The target was a bacterial Pleckstrin homology domain-containing protein from Candidatus Doudnabacteria.

Target sequence: MNIDNEHWEQLKENLNGKFEIIEDTTEDLMMDTGEGEIKSGEQNVLIVKTPMGEIKVVREVKPKVLDKKTIFSHRQGQSAQTEYKFSATEKTYKLRLYKQDDMGEWQELNEESLKGMI

Starting nanobody binder, numbered sequentially along the chain: QVQLVESGGGLVQAGGSLRLSCTASGYTDDSLVYAWYRQAPGKERELVAAIESDGATNYADSVKGRFTISRDNTKNTVSLQMDSLKPEDTAVYYCNAYGIEYGDLYVYMFWGQGTQVTVSS

The predicted pose of the binder on its target:
Amino acid sequence: MNIDNEHWEQLKENLNGKFEIIEDTTEDLMMDTGEGEIKSGEQNVLIVKTPMGEIKVVREVKPKVLDKKTIFSHRQGQSAQTEYKFSATEKTYKLRLYKQDDMGEWQELNEESLKGMI
Amino acid sequence: QVQLVESGGGLVQAGGSLRLSCTASGYTDDSLVYAWYRQAPGKERELVAAIESDGATNYADSVKGRFTISRDNTKNTVSLQMDSLKPEDTAVYYCNAYGIEYGDLYVYMFWGQGTQVTVSS
Repeated sequence: MNIDNEHWEQLKENLNGKFEIIEDTTEDLMMDTGEGEIKSGEQNVLIVKTPMGEIKVVREVKPKVLDKKTIFSHRQGQSAQTEYKFSATEKTYKLRLYKQDDMGEWQELNEESLKGMI
Repeated sequence: QVQLVESGGGLVQAGGSLRLSCTASGYTDDSLVYAWYRQAPGKERELVAAIESDGATNYADSVKGRFTISRDNTKNTVSLQMDSLKPEDTAVYYCNAYGIEYGDLYVYMFWGQGTQVTVSS
């Protein structure tokens, strides 16, 4: 699912009109390259209080990946590395929804779990 | 396009019981979450109990063990059995229903007009 900034603000407005938003934050996304972690994008996180408990709505925002390759070292003691090439301007978006289970752990919901109207 | 109509409110002595009912009509769906809220004079509306399509429930601490929420999907009704009533339970009780569309996570929500419950000491 592709939710750009305008649609994200509309989603937040609809939720805020129905439920209490108790967290609205932005976090860095990190990825492992073999030499350490780099920032791969960011995510927007909403935690919303519903009559059945808290739900978490996450929008991941990442630069479009143009190329990916694994670089192996022939030198003893060096590990493989992953090289990425990112678009300077194009973004990809992903929307994820989570609900807390009985143990307090976040469980991702899919289309079948959300029996929508219409 | 869902209309909710509550019934079963009234005056009851402390320690007594009432059963509230809410009937949903219009475009209804088994996936709706139903809830009861209440609002006493001068107080904010508060959640009393909720029930998901699969039967899972949630209760406010103040009513746990005394109130029981149930639903009948074939009749599109949700009920609240209220036992061991206290004067503190006096309020207007509102039926609520909501659903969430998966694609854009749009929340649609409906409210009843409310039914008065008065518990005399």

Binding was never measured, and every structure and outcome here is a computed prediction.

## Trial 1: CDR3

The first mutation changed binder tyrosine 102 to phenylalanine. The tyrosine had rested against the target's Glu111 and Leu114. Modelling placed the variant level with the running best, the starting design, which was retained. Phenylalanine kept both partners and added target Asn110, suggesting that the hydroxyl was dispensable.

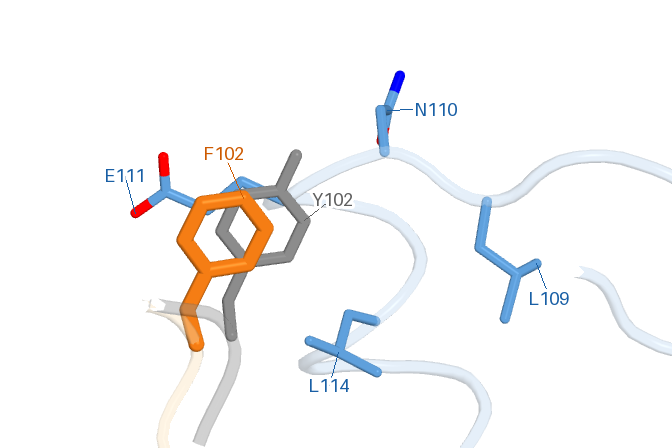
Tyrosine 102 to phenylalanine near target Glu111 and Leu114, with the old side chain gray, the new orange and target residues blue. These views use one predicted model apiece and draw its polar contacts as dashes; only those that persist from model to model count as bonds in the text.

## Trial 2: CDR1 and CDR2

Threonine 28 went to alanine, leucine 32 to lysine, serine 53 to isoleucine and asparagine 58 to glycine. Ser53 had grazed target Lys115, while Asn58 had hydrogen-bonded to the backbone of target Pro51 and leaned on Met52. Predicted affinity fell sharply. No reliable complex emerged, possibly because glycine cannot supply that side-chain bond.

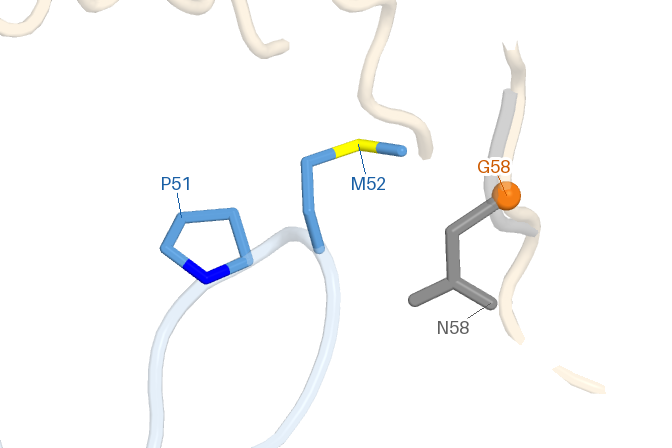
Asparagine 58 to glycine, overlaid on the earlier pose, beside target Pro51 and Met52.

## Trial 3: all three loops

Aspartate 29 became threonine, serine 53 tyrosine and tyrosine 98 methionine. The first two had brushed target Gly116 and Lys115 respectively, and Tyr98 had lain against Phe19 and Pro51. If tested, this variant would be expected to finish far behind the running best. Met98 kept those partners and added target Ile118, so the contacts explained little, though losing a rigid ring may have mattered.

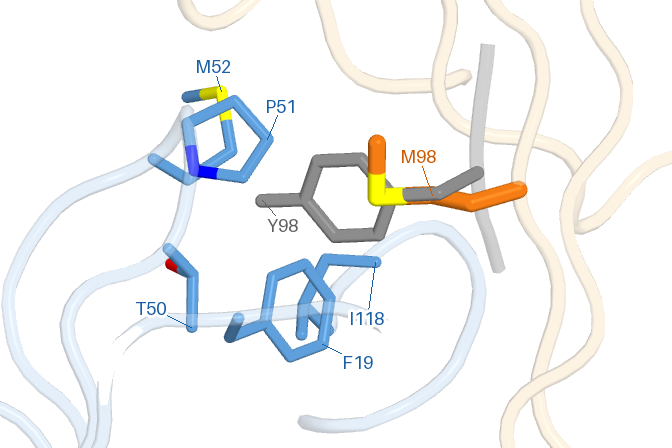
Tyrosine 98 to methionine near target Phe19, Pro51 and Ile118.

## Trial 4: CDR1

Serine 31, which skimmed target Lys115, Gly116 and Met117, was changed to aspartate. In the binder, this mutation conserved predicted affinity and was not adopted. Aspartate packed against Lys115 but formed no salt bridge despite their opposite charges.

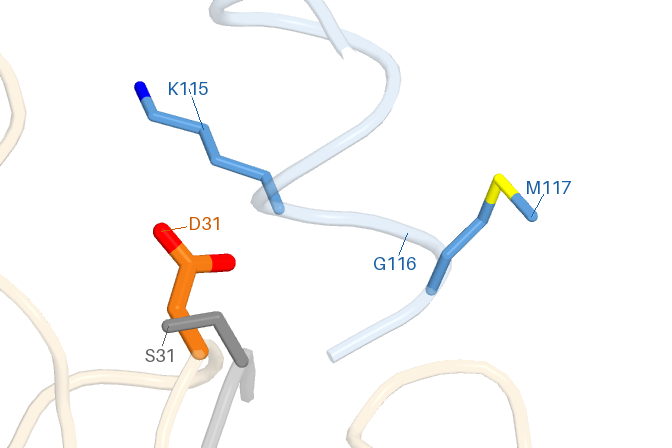
Serine 31 to aspartate beside target Lys115.

## Trial 5: CDR2 and CDR3

Alanine 50 went to tyrosine, glutamate 52 to aspartate, serine 53 to tryptophan and methionine 109 to aspartate. On the target, Ala50 had touched Pro51 and Met52, Glu52 had touched Met52 and paired with Lys99, and Met109 had covered Lys18 and Phe19. Modelling ranked the variant far below the running best. Its placement was uncertain, perhaps reflecting added bulk or a charge beside Phe19.

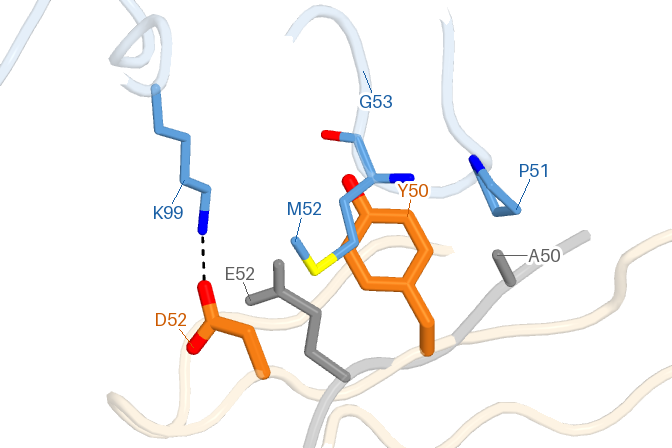
Alanine 50 to tyrosine and glutamate 52 to aspartate near target Pro51, Met52 and Lys99.

## Trial 6: CDR1

Serine 31, lightly touching target residues 115 to 117, became tryptophan. The mutation seemed to leave predicted affinity intact and was set aside. Like aspartate, tryptophan packed only against Lys115, suggesting a tolerant position at the rim.

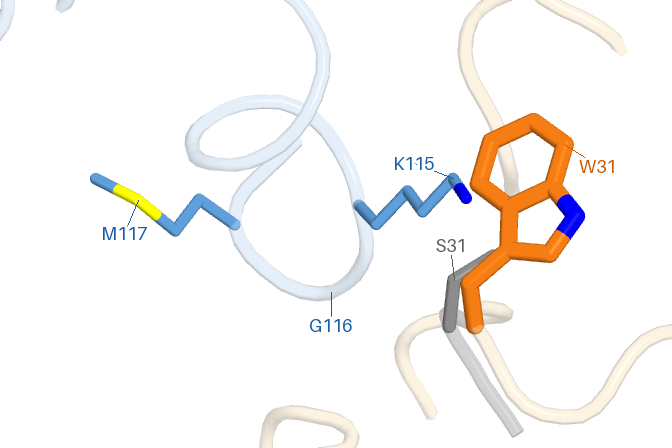
Serine 31 to tryptophan beside target Lys115.

## Trial 7: CDR1 and CDR3

Tyrosine 27 went to alanine, threonine 28 to lysine and valine 107 to asparagine. Only Val107 had steady contacts, packing against target Lys18 and Phe19 and hydrogen-bonding through its backbone to Asn14 and Lys18. In a test, the variant would be expected to trail the running best badly. The model found no dependable arrangement, and polar asparagine may have suited Phe19 poorly.

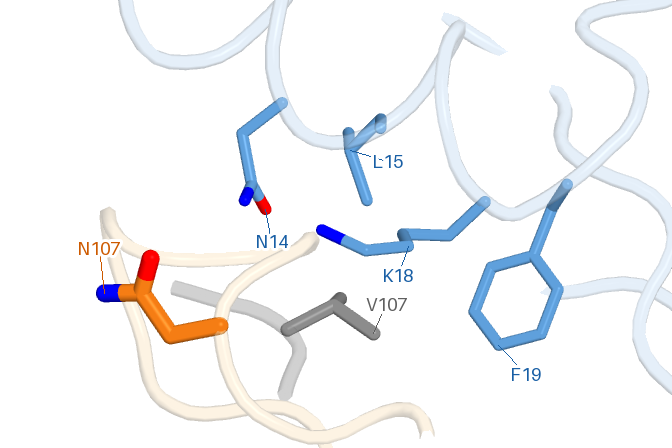
Valine 107 to asparagine, overlaid on the earlier pose, near target Lys18 and Phe19.

## Trial 8: all three loops

Threonine 28 became histidine, alanine 50 leucine, tyrosine 106 serine and valine 107 glutamine. The last three had met target Pro51 and Met52, Asn14, and Lys18 and Phe19, respectively. Together, the mutations severely compromised predicted affinity. No convincing complex formed, and no single cause could be separated.

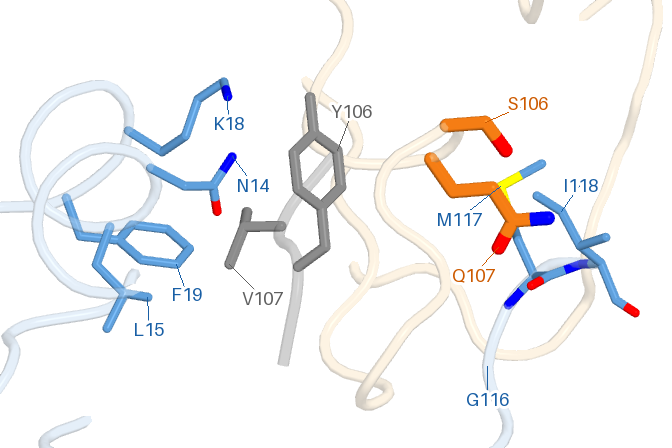
Valine 107 to glutamine and tyrosine 106 to serine, overlaid on the earlier pose, near target Asn14 and Phe19.

## Trial 9: CDR2 and CDR3

Alanine 50 and methionine 109 both went to glutamate, threonine 57 to leucine and glycine 103 to tyrosine. The first two had covered target Pro51, Met52, Lys18 and Phe19, while the others grazed Met52 and Met1. The calculation put the variant far below the running best. Docking was unresolved, plausibly because charges now faced nonpolar surfaces.

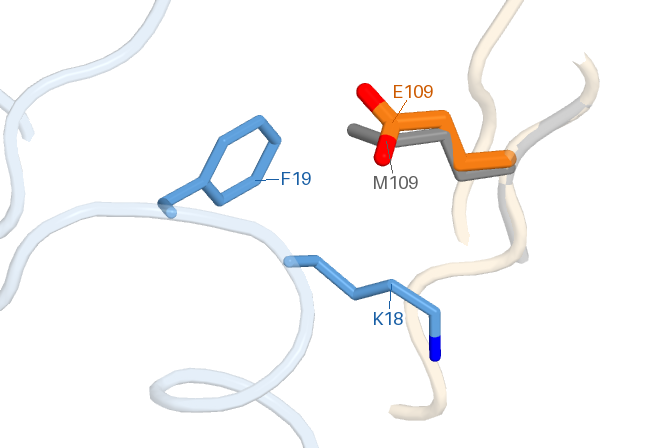
Methionine 109 to glutamate, overlaid on the earlier pose, beside target Lys18 and Phe19.

## Trial 10: CDR2

Alanine 50, lying against target Pro51 and Met52, was changed to valine. This appeared to diminish predicted affinity greatly. Two extra methyl groups sufficed to leave the complex undefined, implying very little spare room.

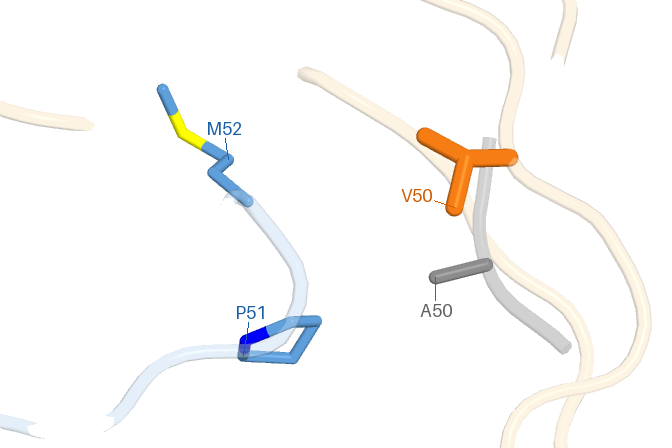
Alanine 50 to valine beside target Pro51 and Met52.

## Trial 11: CDR3

Tyrosine 102 became arginine, tyrosine 106 proline and tyrosine 108 asparagine. Tyr102 had touched target Glu111 and Leu114, Tyr106 had touched Asn14, and Tyr108 had no steady partner. If tested, the variant would be expected to fall far behind the running best. No stable placement emerged, perhaps because removing three rings reshaped the loop.

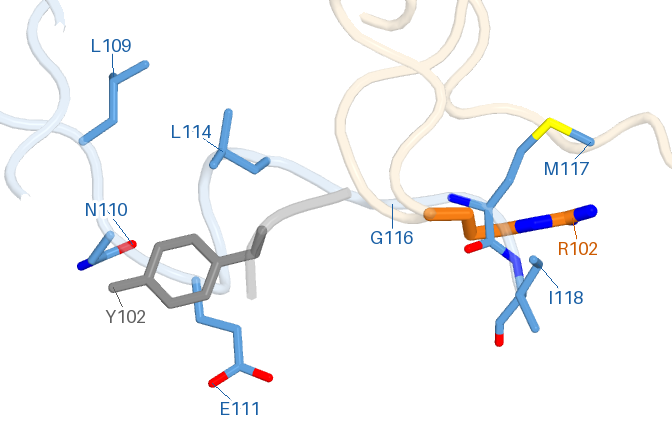
Tyrosine 102 to arginine, overlaid on the earlier pose, near target Glu111 and Leu114.

## Trial 12: all three loops

Tyrosine 27 and phenylalanine 110 both went to valine, and asparagine 58 to glutamate. Only Asn58 had engaged the target, at Pro51 and Met52. With these mutations, predicted affinity was heavily compromised. The pose was unreliable, possibly because glutamate, like glycine, cannot donate a side-chain hydrogen bond to a backbone carbonyl.

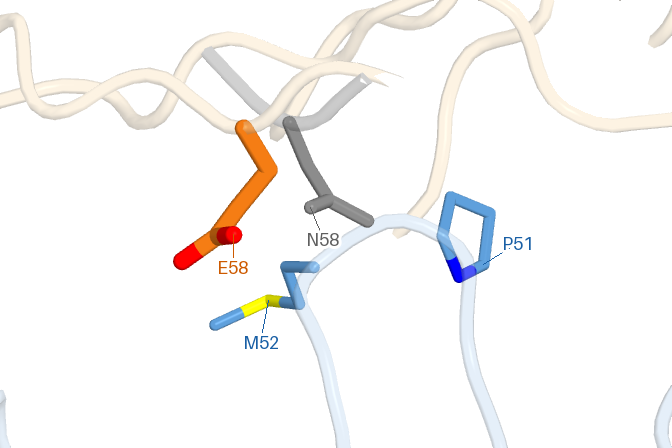
Asparagine 58 to glutamate beside target Pro51 and Met52.

## Trial 13: CDR2

Alanine 50, the neighbour of target Pro51 and Met52, became leucine. Modelling placed it far below the running best. As with valine, no credible complex formed, pointing again to crowding. This mutation alone could have accounted for trial 8.

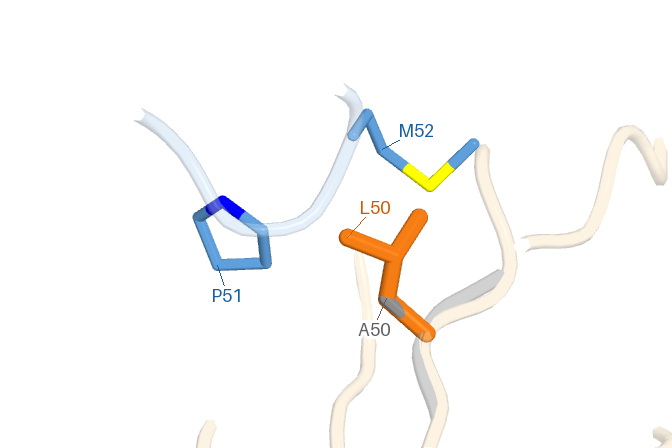
Alanine 50 to leucine, overlaid on the earlier pose, beside target Pro51 and Met52.

## Trial 14: CDR3

Glycine 103 went to glutamate, tyrosine 106 to glycine, tyrosine 108 to aspartate and methionine 109 to lysine. Gly103 had brushed target Met1, Tyr106 had met Asn14, and Met109 had covered Lys18 and Phe19. The set seemed to diminish predicted affinity. Lys109 kept its partners and bonded to Lys18's backbone, but Gly106 only skimmed Asn14 and binder Leu105 lost target Leu95. Looser packing may have outweighed the gains.

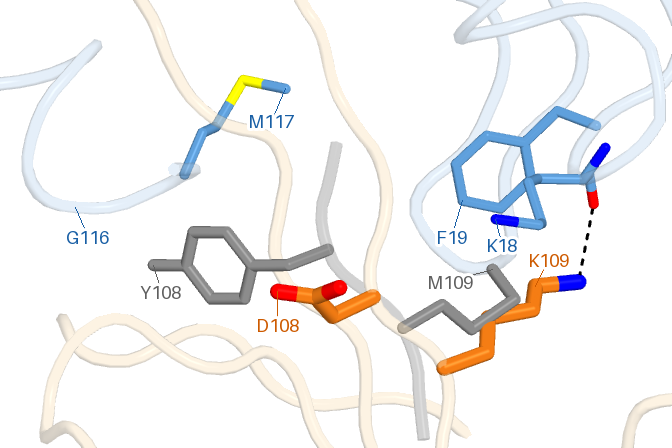
Methionine 109 to lysine and tyrosine 108 to aspartate near target Lys18 and Phe19.

## Trial 15: CDR2 and CDR3

Alanine 50 became valine, tyrosine 98 threonine, tyrosine 102 arginine and tyrosine 106 methionine. Between them, they had touched target Asn14, Phe19, Pro51, Met52, Glu111 and Leu114. In a test, the variant would be expected to lag far behind the running best. The complex was undefined, as with Val50 alone, so the other mutations could not be judged.

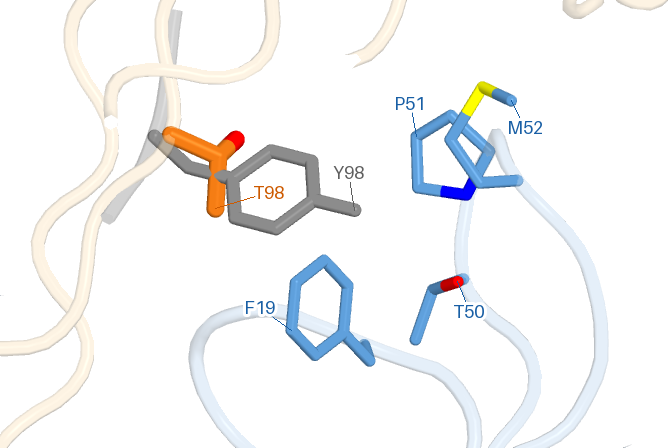
Tyrosine 98 to threonine, overlaid on the earlier pose, near target Phe19 and Pro51.

## Trial 16: CDR2

Glutamate 52, which lay against target Met52 and formed a salt bridge with Lys99, was changed to alanine. Introduced into the binder, it improved predicted affinity and gave a new running best. Alanine kept Met52 and added target Met117, while binder Tyr98 bonded to the backbone of target Ile118. A small nonpolar group between two methionines was probably worth more than the salt bridge.

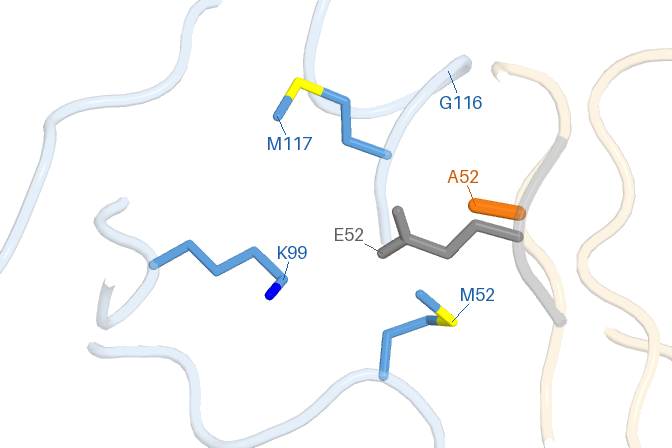
Glutamate 52 to alanine among target Met52, Lys99 and Met117.

## Trial 17: CDR2 and CDR3

Aspartate 54 went to threonine, tyrosines 98 and 102 to phenylalanine, and leucine 105 to proline. On the target, Asp54 had shared a backbone hydrogen bond with Gly116, and Tyr98 had contacted Phe19, Pro51 and Ile118. Tyr102 had touched Glu111 and Leu114, and Leu105 had sat among Leu11, Leu15, Val57 and Leu97. Modelling ranked the variant above the running best, and all four mutations were kept.

Phe102 now reached a hydrophobic pocket lined by target Leu11, Ile55, Val57, Leu95 and Leu97, while Pro105 lay along the helix at His7, Gln10 and Leu11. Thr54 added a hydrogen bond to Gly116, and Phe98 kept its packing but lost the bond to Ile118. Since Phe102 alone had been neutral, replacing Leu105 may have freed the pocket for it, though no variant isolated this.

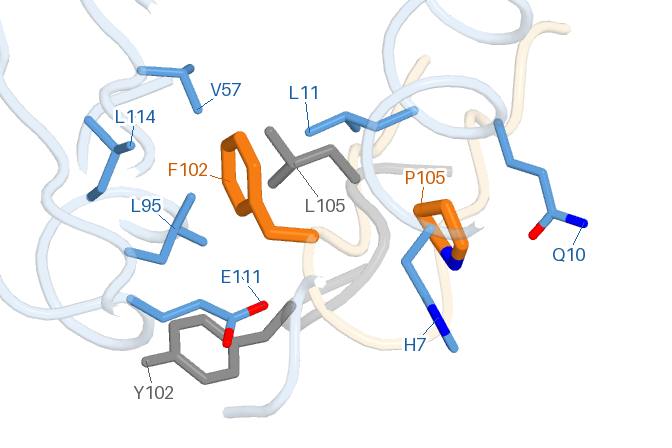
Tyrosine 102 to phenylalanine and leucine 105 to proline near target Leu11, Val57 and Leu95.

## Trial 18: CDR2 and CDR3

Alanine 50 became valine, phenylalanine 102 leucine and valine 107 serine. Ala50 had touched target Pro51 and Met52, Phe102 had occupied the pocket, and Val107 had covered Asn14, Leu15, Lys18 and Phe19. The mutations seemed to cut predicted affinity drastically. No trustworthy pose remained, which Val50 alone might explain.

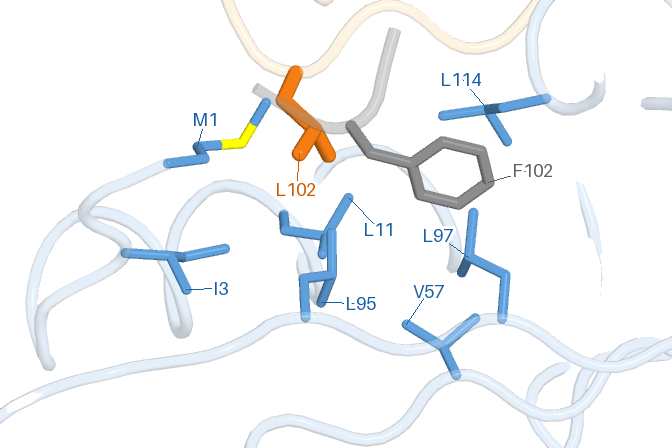
Phenylalanine 102 to leucine among target Leu11, Val57, Leu95 and Leu97.

## Trial 19: CDR2 and CDR3

Serine 53 went to threonine, glycine 103 to tyrosine and tyrosine 106 to isoleucine. All had made only glancing target contacts: Ser53 with Lys115 and Gly116, Gly103 with Met1, Ile3, His7 and Glu111, and Tyr106 with Asn14. If tested, this variant would be expected to come out ahead of the running best, which it replaced. Tyr103 packed against target Ile3, Leu95 and Glu111 while the other two stayed peripheral, making the added ring the likeliest, though unproven, cause.

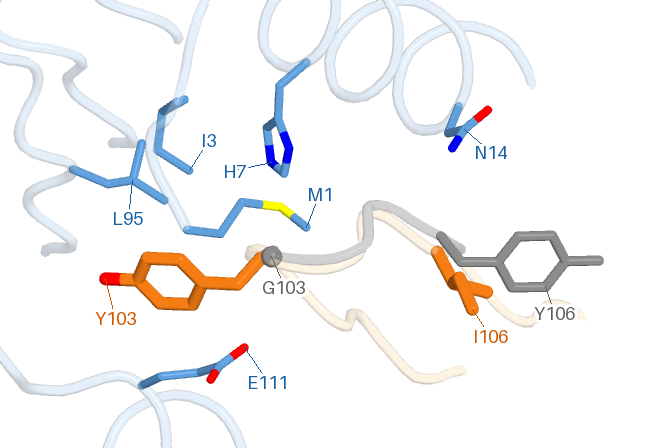
Glycine 103 to tyrosine and tyrosine 106 to isoleucine near target Ile3, Asn14 and Leu95.

## What the target wanted

The best design combined the mutations of trials 16, 17 and 19. It had a confidently modelled interface and was predicted to bind far better than the start.

Final sequence: QVQLVESGGGLVQAGGSLRLSCTASGYTDDSLVYAWYRQAPGKERELVAAIATTGATNYADSVKGRFTISRDNTKNTVSLQMDSLKPEDTAVYYCNAFGIEFYDPIVYMFWGQGTQVTVSS

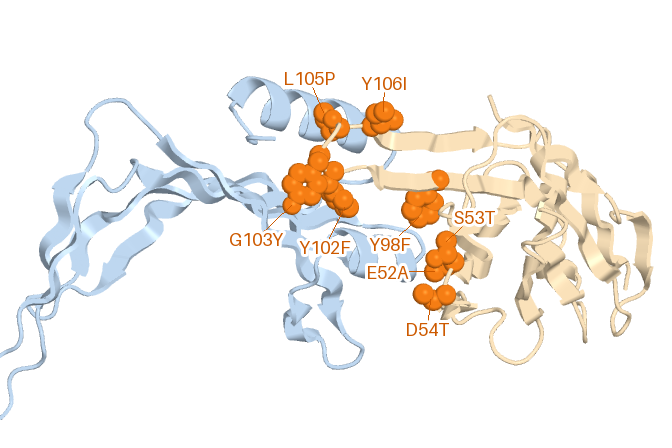
The final complex, with the target pale blue, the binder pale orange and side chains differing from the start as orange spheres.

The predictions favored a largely nonpolar CDR3. Binder Phe102 filled the pocket around target Val57 and Leu97, with aromatic Tyr103 alongside and compact Pro105 against the helix. Binder Phe98, Ile100, Val107 and Met109 surrounded target Phe19. In CDR2, they favored small alanines at 50 and 52 against target Met52, with Thr54 and Asn58 hydrogen-bonding to the target backbone at Gly116 and Pro51. Binder position 31 tolerated very different side chains without gain.

The clearest things to avoid were anything larger than alanine at binder position 50 and the original glutamate at 52. Polar replacements at 107, charges at 109 and loss of Asn58 also looked unfavorable, although each was seen only alongside other mutations.